Q: The target is an Invasion protein B family member from an unclassified Pseudomonas: MNVIDIADLTRRALSVLGCNESLVGSFDGHSTIELELLNLPSLNVERVEDDVWLWSQLPHCSALQVENHAAPLLAFLIETASVAQGAQMQLADINGRIELRTLLGPSTLHDEYRFGQALEAFYTGLETVNGILS

The starting minibinder is: SRYIGVKKQKVSEDSDEFYYRVYALGKFPNGLVLNFATEPMTEDELEAYLEENGASLEDLEELDEDEEGVAVIEVDN

Predicted complex (target, then binder):
């Protein structure tokens, strides 16, 4: 990861996925990229030191709503868990706001095809969680 | 009441042996709400875990004996 240009990897992955440039909301240098999505919260790609995270802040969602929807949310998180990949999705409370996030394993960053698969998996998960919380 | 999840997985692709992980939603002191996953368990360890939480292997009847699977159950404290 040490010299990877995450913005370039993201652009190449979006191209592989056949995604329109209009999904790209902002690139703010090397640390955080926002992908604006239709009818879903934005998907963010963020590099923190050597780690790359995907995350999305769930609007109007609180810890209480997570508890109120605990059964379907837990089922979703378990179904997406992978012990081999370290790509388990998490719900996090960041300053009172709930965020769906995952730490990408090194293999997902190897090329645009694997990274594209990780983006698509996260997108699908975001659709599911947003639907549970609606 | 609260919910826990049990994920049943094969030890390897061709194995007839399984291991289990238990998941729950939890809040850490730093404000995070995360799903906890236990270390891998045997069926005997899972049974002990469930009994400590007011549940039993019987509550997992929806898990097939010969297949991987996930069950989410409600438990009382």
């Amino acid at each position: 990861m040490n010299v990877i240009d995450i913005a370039d990897l993201t652009r190449r992955a979006l191209s592989v996925l056949g995604c329109n440039e209009s999904l790209v909301g902002s690139f703010d240098g090397h640390s955080t990229i926002e992908l604006e999505l239709l009818n879903l919260p934005s998907l963010n790609v963020e590099r923190v030191e050597d780690d790359v995270w995907l995350w999305s802040q769930l609007p109007h969602c609180s810890a209480l709503q997570v508890e109120n929807h605990a059964a379907p949310l837990l089922a979703f998180l378990i179904e997406t868990a992978s012990v081999a990949q370290g790509a388990q999705m998490q719900l996090a409370d960041i300053n009172g706001r709930i965020e769906l996030r995952t730490l990408l394993g090194p293999s997902t960053l190897h090329d645009e095809y694997r990274f594209g698969q990780a983006l698509e998996a996260f997108y699908t998960g975001l659709e599911t969680v947003n639907g549970i919380l609606s | 009441s609260r919910y826990i999840g049990v994920k049943k997985q094969k030890v390897s692709e061709d194995s007839d042996e399984f291991y289990y992980r238990v998941y729950a939603l939890g809040k850490f002191p730093n404000g995070l709400v995360l799903n906890f996953a236990t270390e891998p368990m045997t069926e005997d360890e899972l049974e002990a875990y469930l009994e400590e939480n007011g549940a039993s292997l019987e509550d997992l009847e929806e898990l097939d004996e010969d297949e991987e699977g996930v069950a989410v159950i409600e438990v009382d404290n």

All structures and outcomes here are computed predictions, not measurements.

The first candidate makes binder edits Y23M, L32F and N35L. Y23 rests on target I78 and A81, L32 grazes target A92 to I94, and N35 meets target L77. Positive, negative or null for affinity?

A: Strongly negative, by prediction. No reliable binding pose emerges, and no single edit can be blamed.

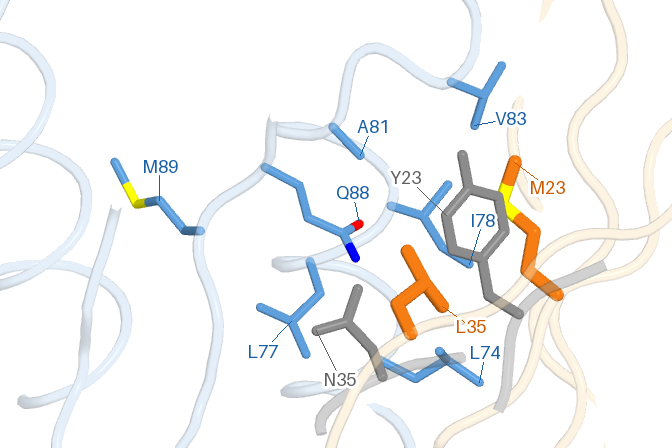
N35L and Y23M near target L77, I78 and A81, with old side chains gray, new ones orange and target residues blue. These views use one predicted model apiece and draw its polar contacts as dashes; a bond that most other predictions lack is treated as absent in the text.

Q: What is the net effect of Y23M with G31S, at a loop glycine that brushes target D93?

A: A predicted net loss, with the pose again uncertain. The shared Y23M suggests that flexible methionine poorly replaces a flat ring against target I78.

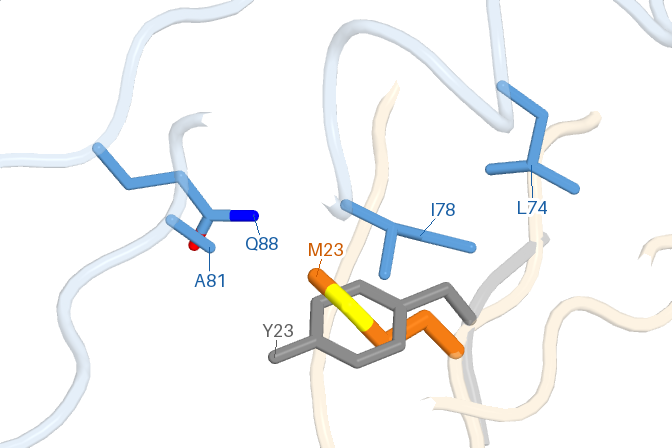
Y23M beside target I78 and A81.

Q: Binder Y3 touches target A71, and binder V70 touches target I78. What's the verdict on Y3L and V70I with G31S?

A: Neutral: predicted binding is about unchanged, so the starting design stays. L3 meets target A70, S31 hydrogen-bonds to the target D93 backbone, and I70 spans target A75, I78 and E79. But the pose shifts and binder L34 loses its backbone hydrogen bond to target L91, perhaps cancelling the gains.

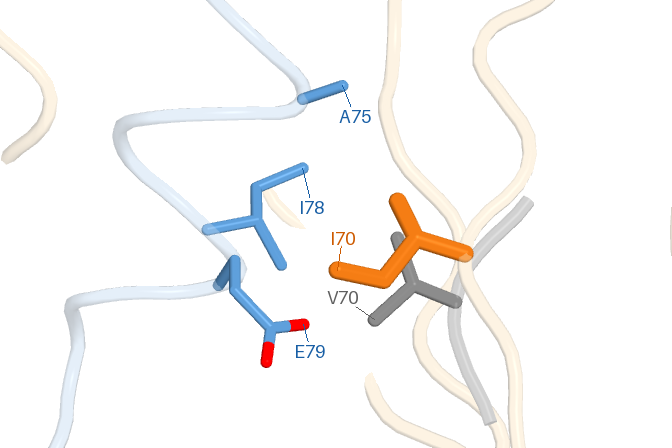
V70I beside target A75, I78 and E79.

Q: Where does Y23M with V70R land, replacing two residues that touch target I78?

A: Below the start in predicted binding, with no dependable pose. Arginine's charge may suit this hydrophobic spot poorly, though Y23M could explain the loss.

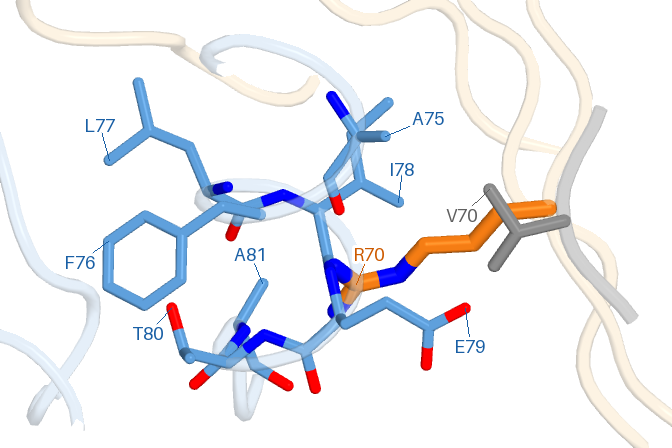
V70R, overlaid on the earlier pose, near target A75, I78 and E79.

Q: Binder V33 skims target L91 and A92, while binder V72 sits against target A71 and A75. Do V33N and V72I make a poorer binder?

A: No, a better predicted binder, and the best design so far. N33 hydrogen-bonds to target R101, I72 contacts target L74 and A75, and binder L34 gains target V66. The polar contact, fuller packing against the helix, or both may help.

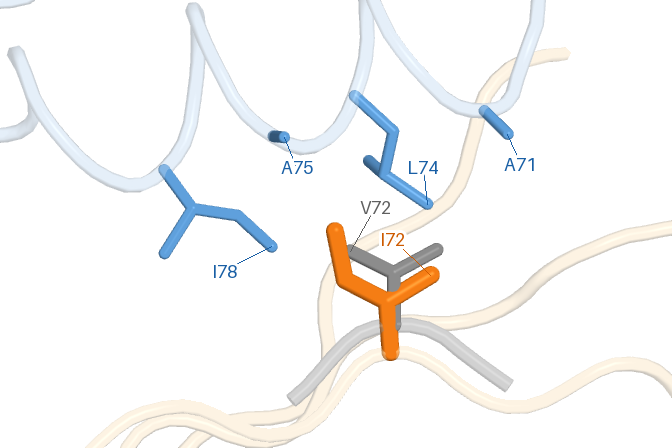
V72I near target A71, L74 and A75.

Q: How do I4E and L34Y rate? I4 hardly reaches target L74; L34 nestles among target V66, L91, A92 and D93.

A: Very negative, the predictions say, leaving no trustworthy pose. Tyrosine may be too bulky for leucine's niche, though the new glutamate could also hurt.

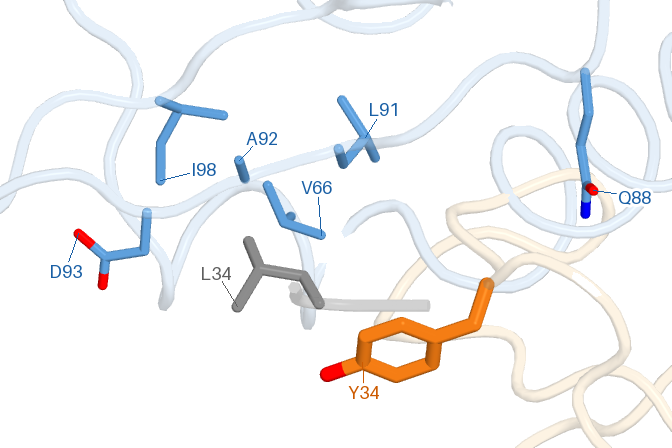
L34Y, overlaid on the earlier pose, among target V66, L91 and A92.

Q: And the net effect of L34F in that niche, plus R21D, where the arginine now lacks a steady target contact?

A: A large predicted loss, with placement unresolved. Phenylalanine lacks tyrosine's hydroxyl, so ring shape may be the shared problem, although the charge reversal clouds that inference.

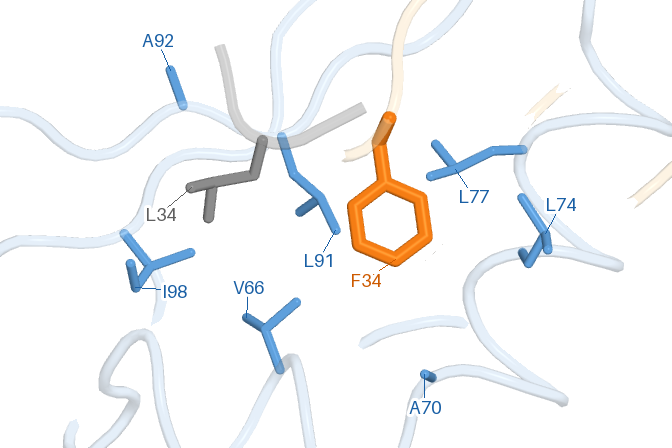
L34F, overlaid on the earlier pose, near target V66, L74 and L91.

Q: What's the verdict on F28A with N35L? F28 has no lasting target contact; N35 touches target L77 and now hydrogen-bonds to the target L91 backbone.

A: Highly favourable: predicted binding improves greatly, and both edits carry forward. L35 gives up that hydrogen bond but still meets target L77, plausibly a better partner for leucine than for an amide. Binder K7 gains a hydrogen bond to target S82, and binder N33 settles against target Q90. The share due to F28A is unknown.

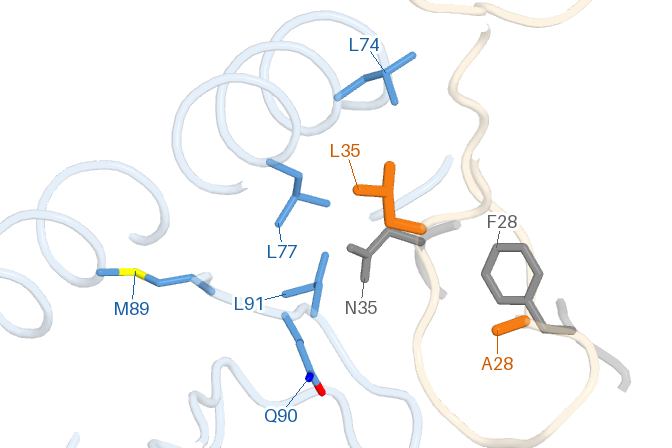
N35L and F28A, with target L77, Q90 and L91.

Q: Where does L34M with I72H land? L34 occupies its niche by target L91, and I72 covers target A71, L74 and A75.

A: Far below the best design so far, as modelled, and without a convincing pose. Both sites may prefer branched hydrophobic side chains to flexible methionine or polar histidine.

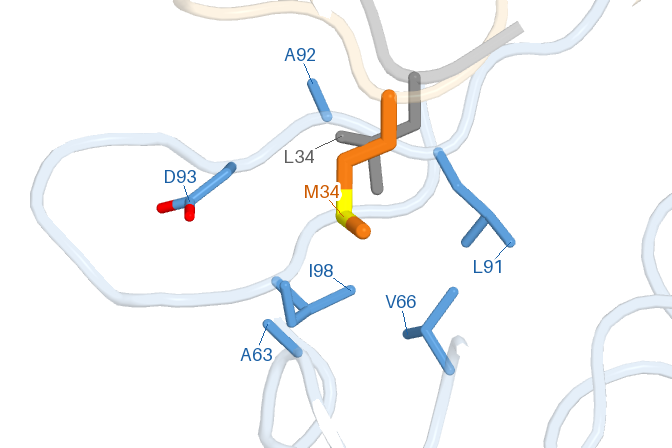
L34M among target V66, L91 and A92.

Q: Binder L25 lies against target A70 and L74, and binder V70 against target I78. Do L25H and V70M make a poorer binder?

A: Yes, a far poorer one in prediction. H25 keeps target A70 and hydrogen-bonds to target E67, while M70 retains target I78. However, H25 leaves target L74, and binder L34 stops packing against target L91 and A92. The new bond probably cannot repay that lost packing.

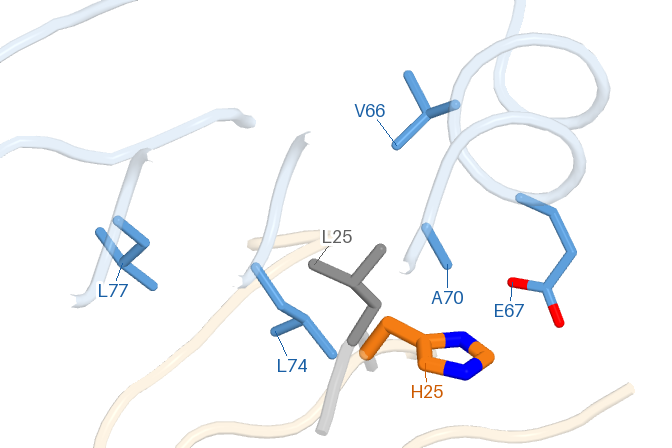
L25H near target E67, A70 and L74.

Q: How do N33L and I72V rate? N33 leans on target Q90, and I72 on target A71, L74 and A75.

A: Sharply negative for predicted affinity. L33 reaches target V66 and L91, bonding to the latter's backbone, and binder K27 forms a salt bridge with target D93. Yet binder V72 and L25 both lack contact with target L74, and binder K7 loses target S82. The loop's gains seem to cost the grip on the helix.

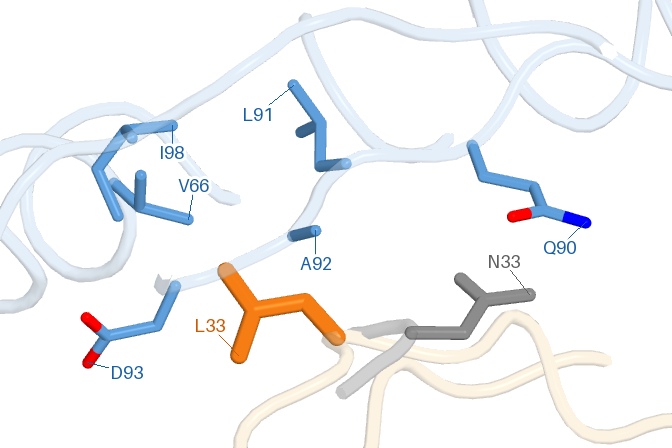
N33L near target V66, Q90 and L91.

Q: What is the net effect of Y3L and K7F? Y3 contacts target A70 and A71; K7 hydrogen-bonds to target S82.

A: A heavy computed loss, with no clear pose. Phenylalanine cannot make lysine's side-chain hydrogen bond, and Y3L appears in an earlier neutral candidate, so K7F is the likelier cause.

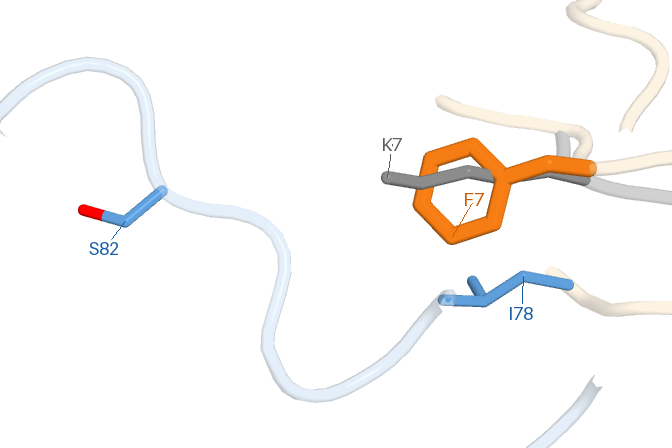
K7F beside target I78 and S82.

Q: What's the verdict on Y23M with L25K, where Y23 covers target I78 and L25 covers target A70 and L74?

A: Unfavourable, with much weaker predicted binding and uncertain placement. Besides losing the ring, this candidate probably pays for bringing a charge to a hydrophobic patch.

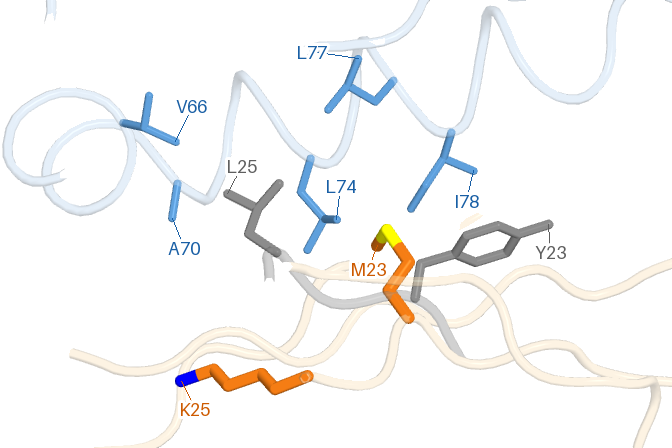
Y23M and L25K, overlaid on the earlier pose, near target A70, L74 and I78.

Q: Where does the combination L25K, L35K and I72M land? The existing residues together cover target A70, A71, L74, A75 and L77.

A: Far below the best design so far in predicted binding. No credible pose forms, plausibly because burying lysines on this nonpolar surface strips away their water without compensation.

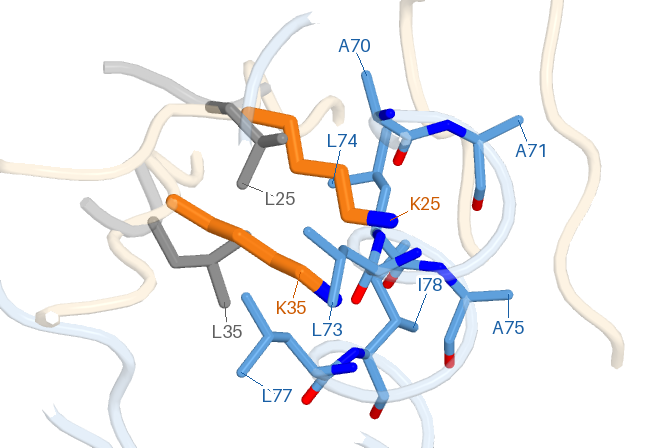
L35K and L25K, overlaid on the earlier pose, near target A70, L74 and L77.

Q: Do L32A, F36E and E62D make a poorer binder? L32 shares a backbone hydrogen bond with target D93; the other two have no consistent target contact.

A: No, it is predicted to bind better, and all three edits are kept. A32 only grazes the target, while E36 and D62 still make no steady contact. Binder G31 now pairs with the target D93 backbone, and binder N30 hydrogen-bonds to target N95. Smaller alanine may let the loop settle, but its effect isn't isolated.

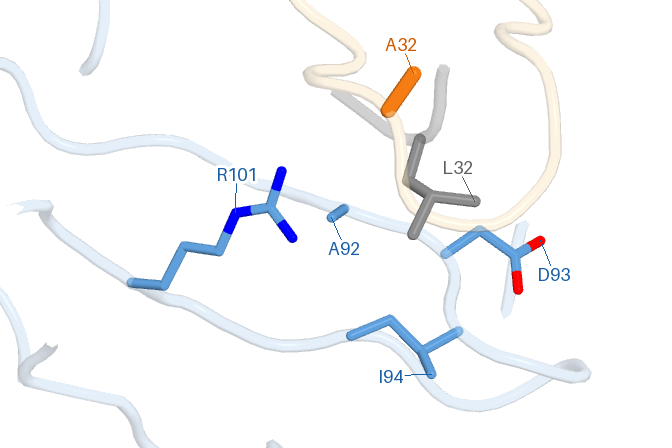
L32A near target A92, D93 and R101.

Q: How do G5Y and L35Y rate? G5 lightly touches target L74 and I78, and L35 presses on target L77.

A: Strongly negative, as computed, with no settled pose. The large rings may crowd the target helix.

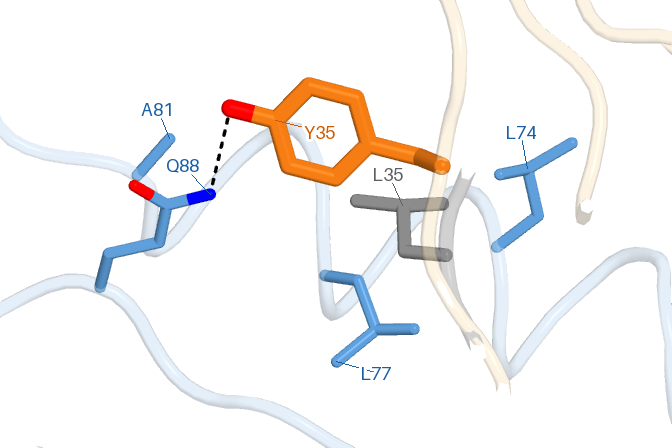
L35Y near target L74, L77 and A81.

Q: Which design is best overall?

A: The one carrying F28A, L32A, V33N, N35L, F36E, E62D and V72I. It is predicted to bind far better than the start, with a confidently modelled interface: SRYIGVKKQKVSEDSDEFYYRVYALGKAPNGANLLEATEPMTEDELEAYLEENGASLEDLEDLDEDEEGVAIIEVDN

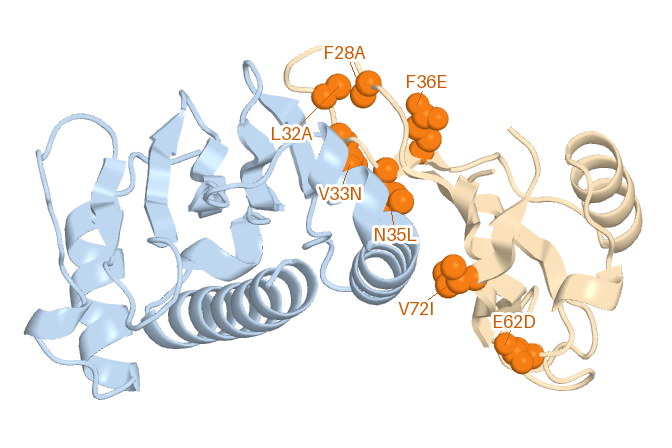
The final complex, with the target pale blue, the binder pale orange and changed side chains as orange spheres.

Q: What does this target want from a binder?

A: The predictions favour hydrophobic cover of the target helix from A70 to I78. Binder L25, L35, V70 and I72 supply branched aliphatic side chains, joined by the rings of Y3 and Y23. Binder L34 fits against target L91 and A92, with a backbone bond to L91.

Around that core, they favour polar or small residues: binder K7 bonding to target S82, binder N30 to target N95, binder G31 to target D93 and R101, and binder N33 lying against target Q90.

They disfavour charged or polar replacements in the core, aromatic rings at binder positions 34 and 35, methionine at 23 or 34, and new loop contacts that sacrifice helix packing. Because every candidate combines edits, these single-position preferences remain inferences.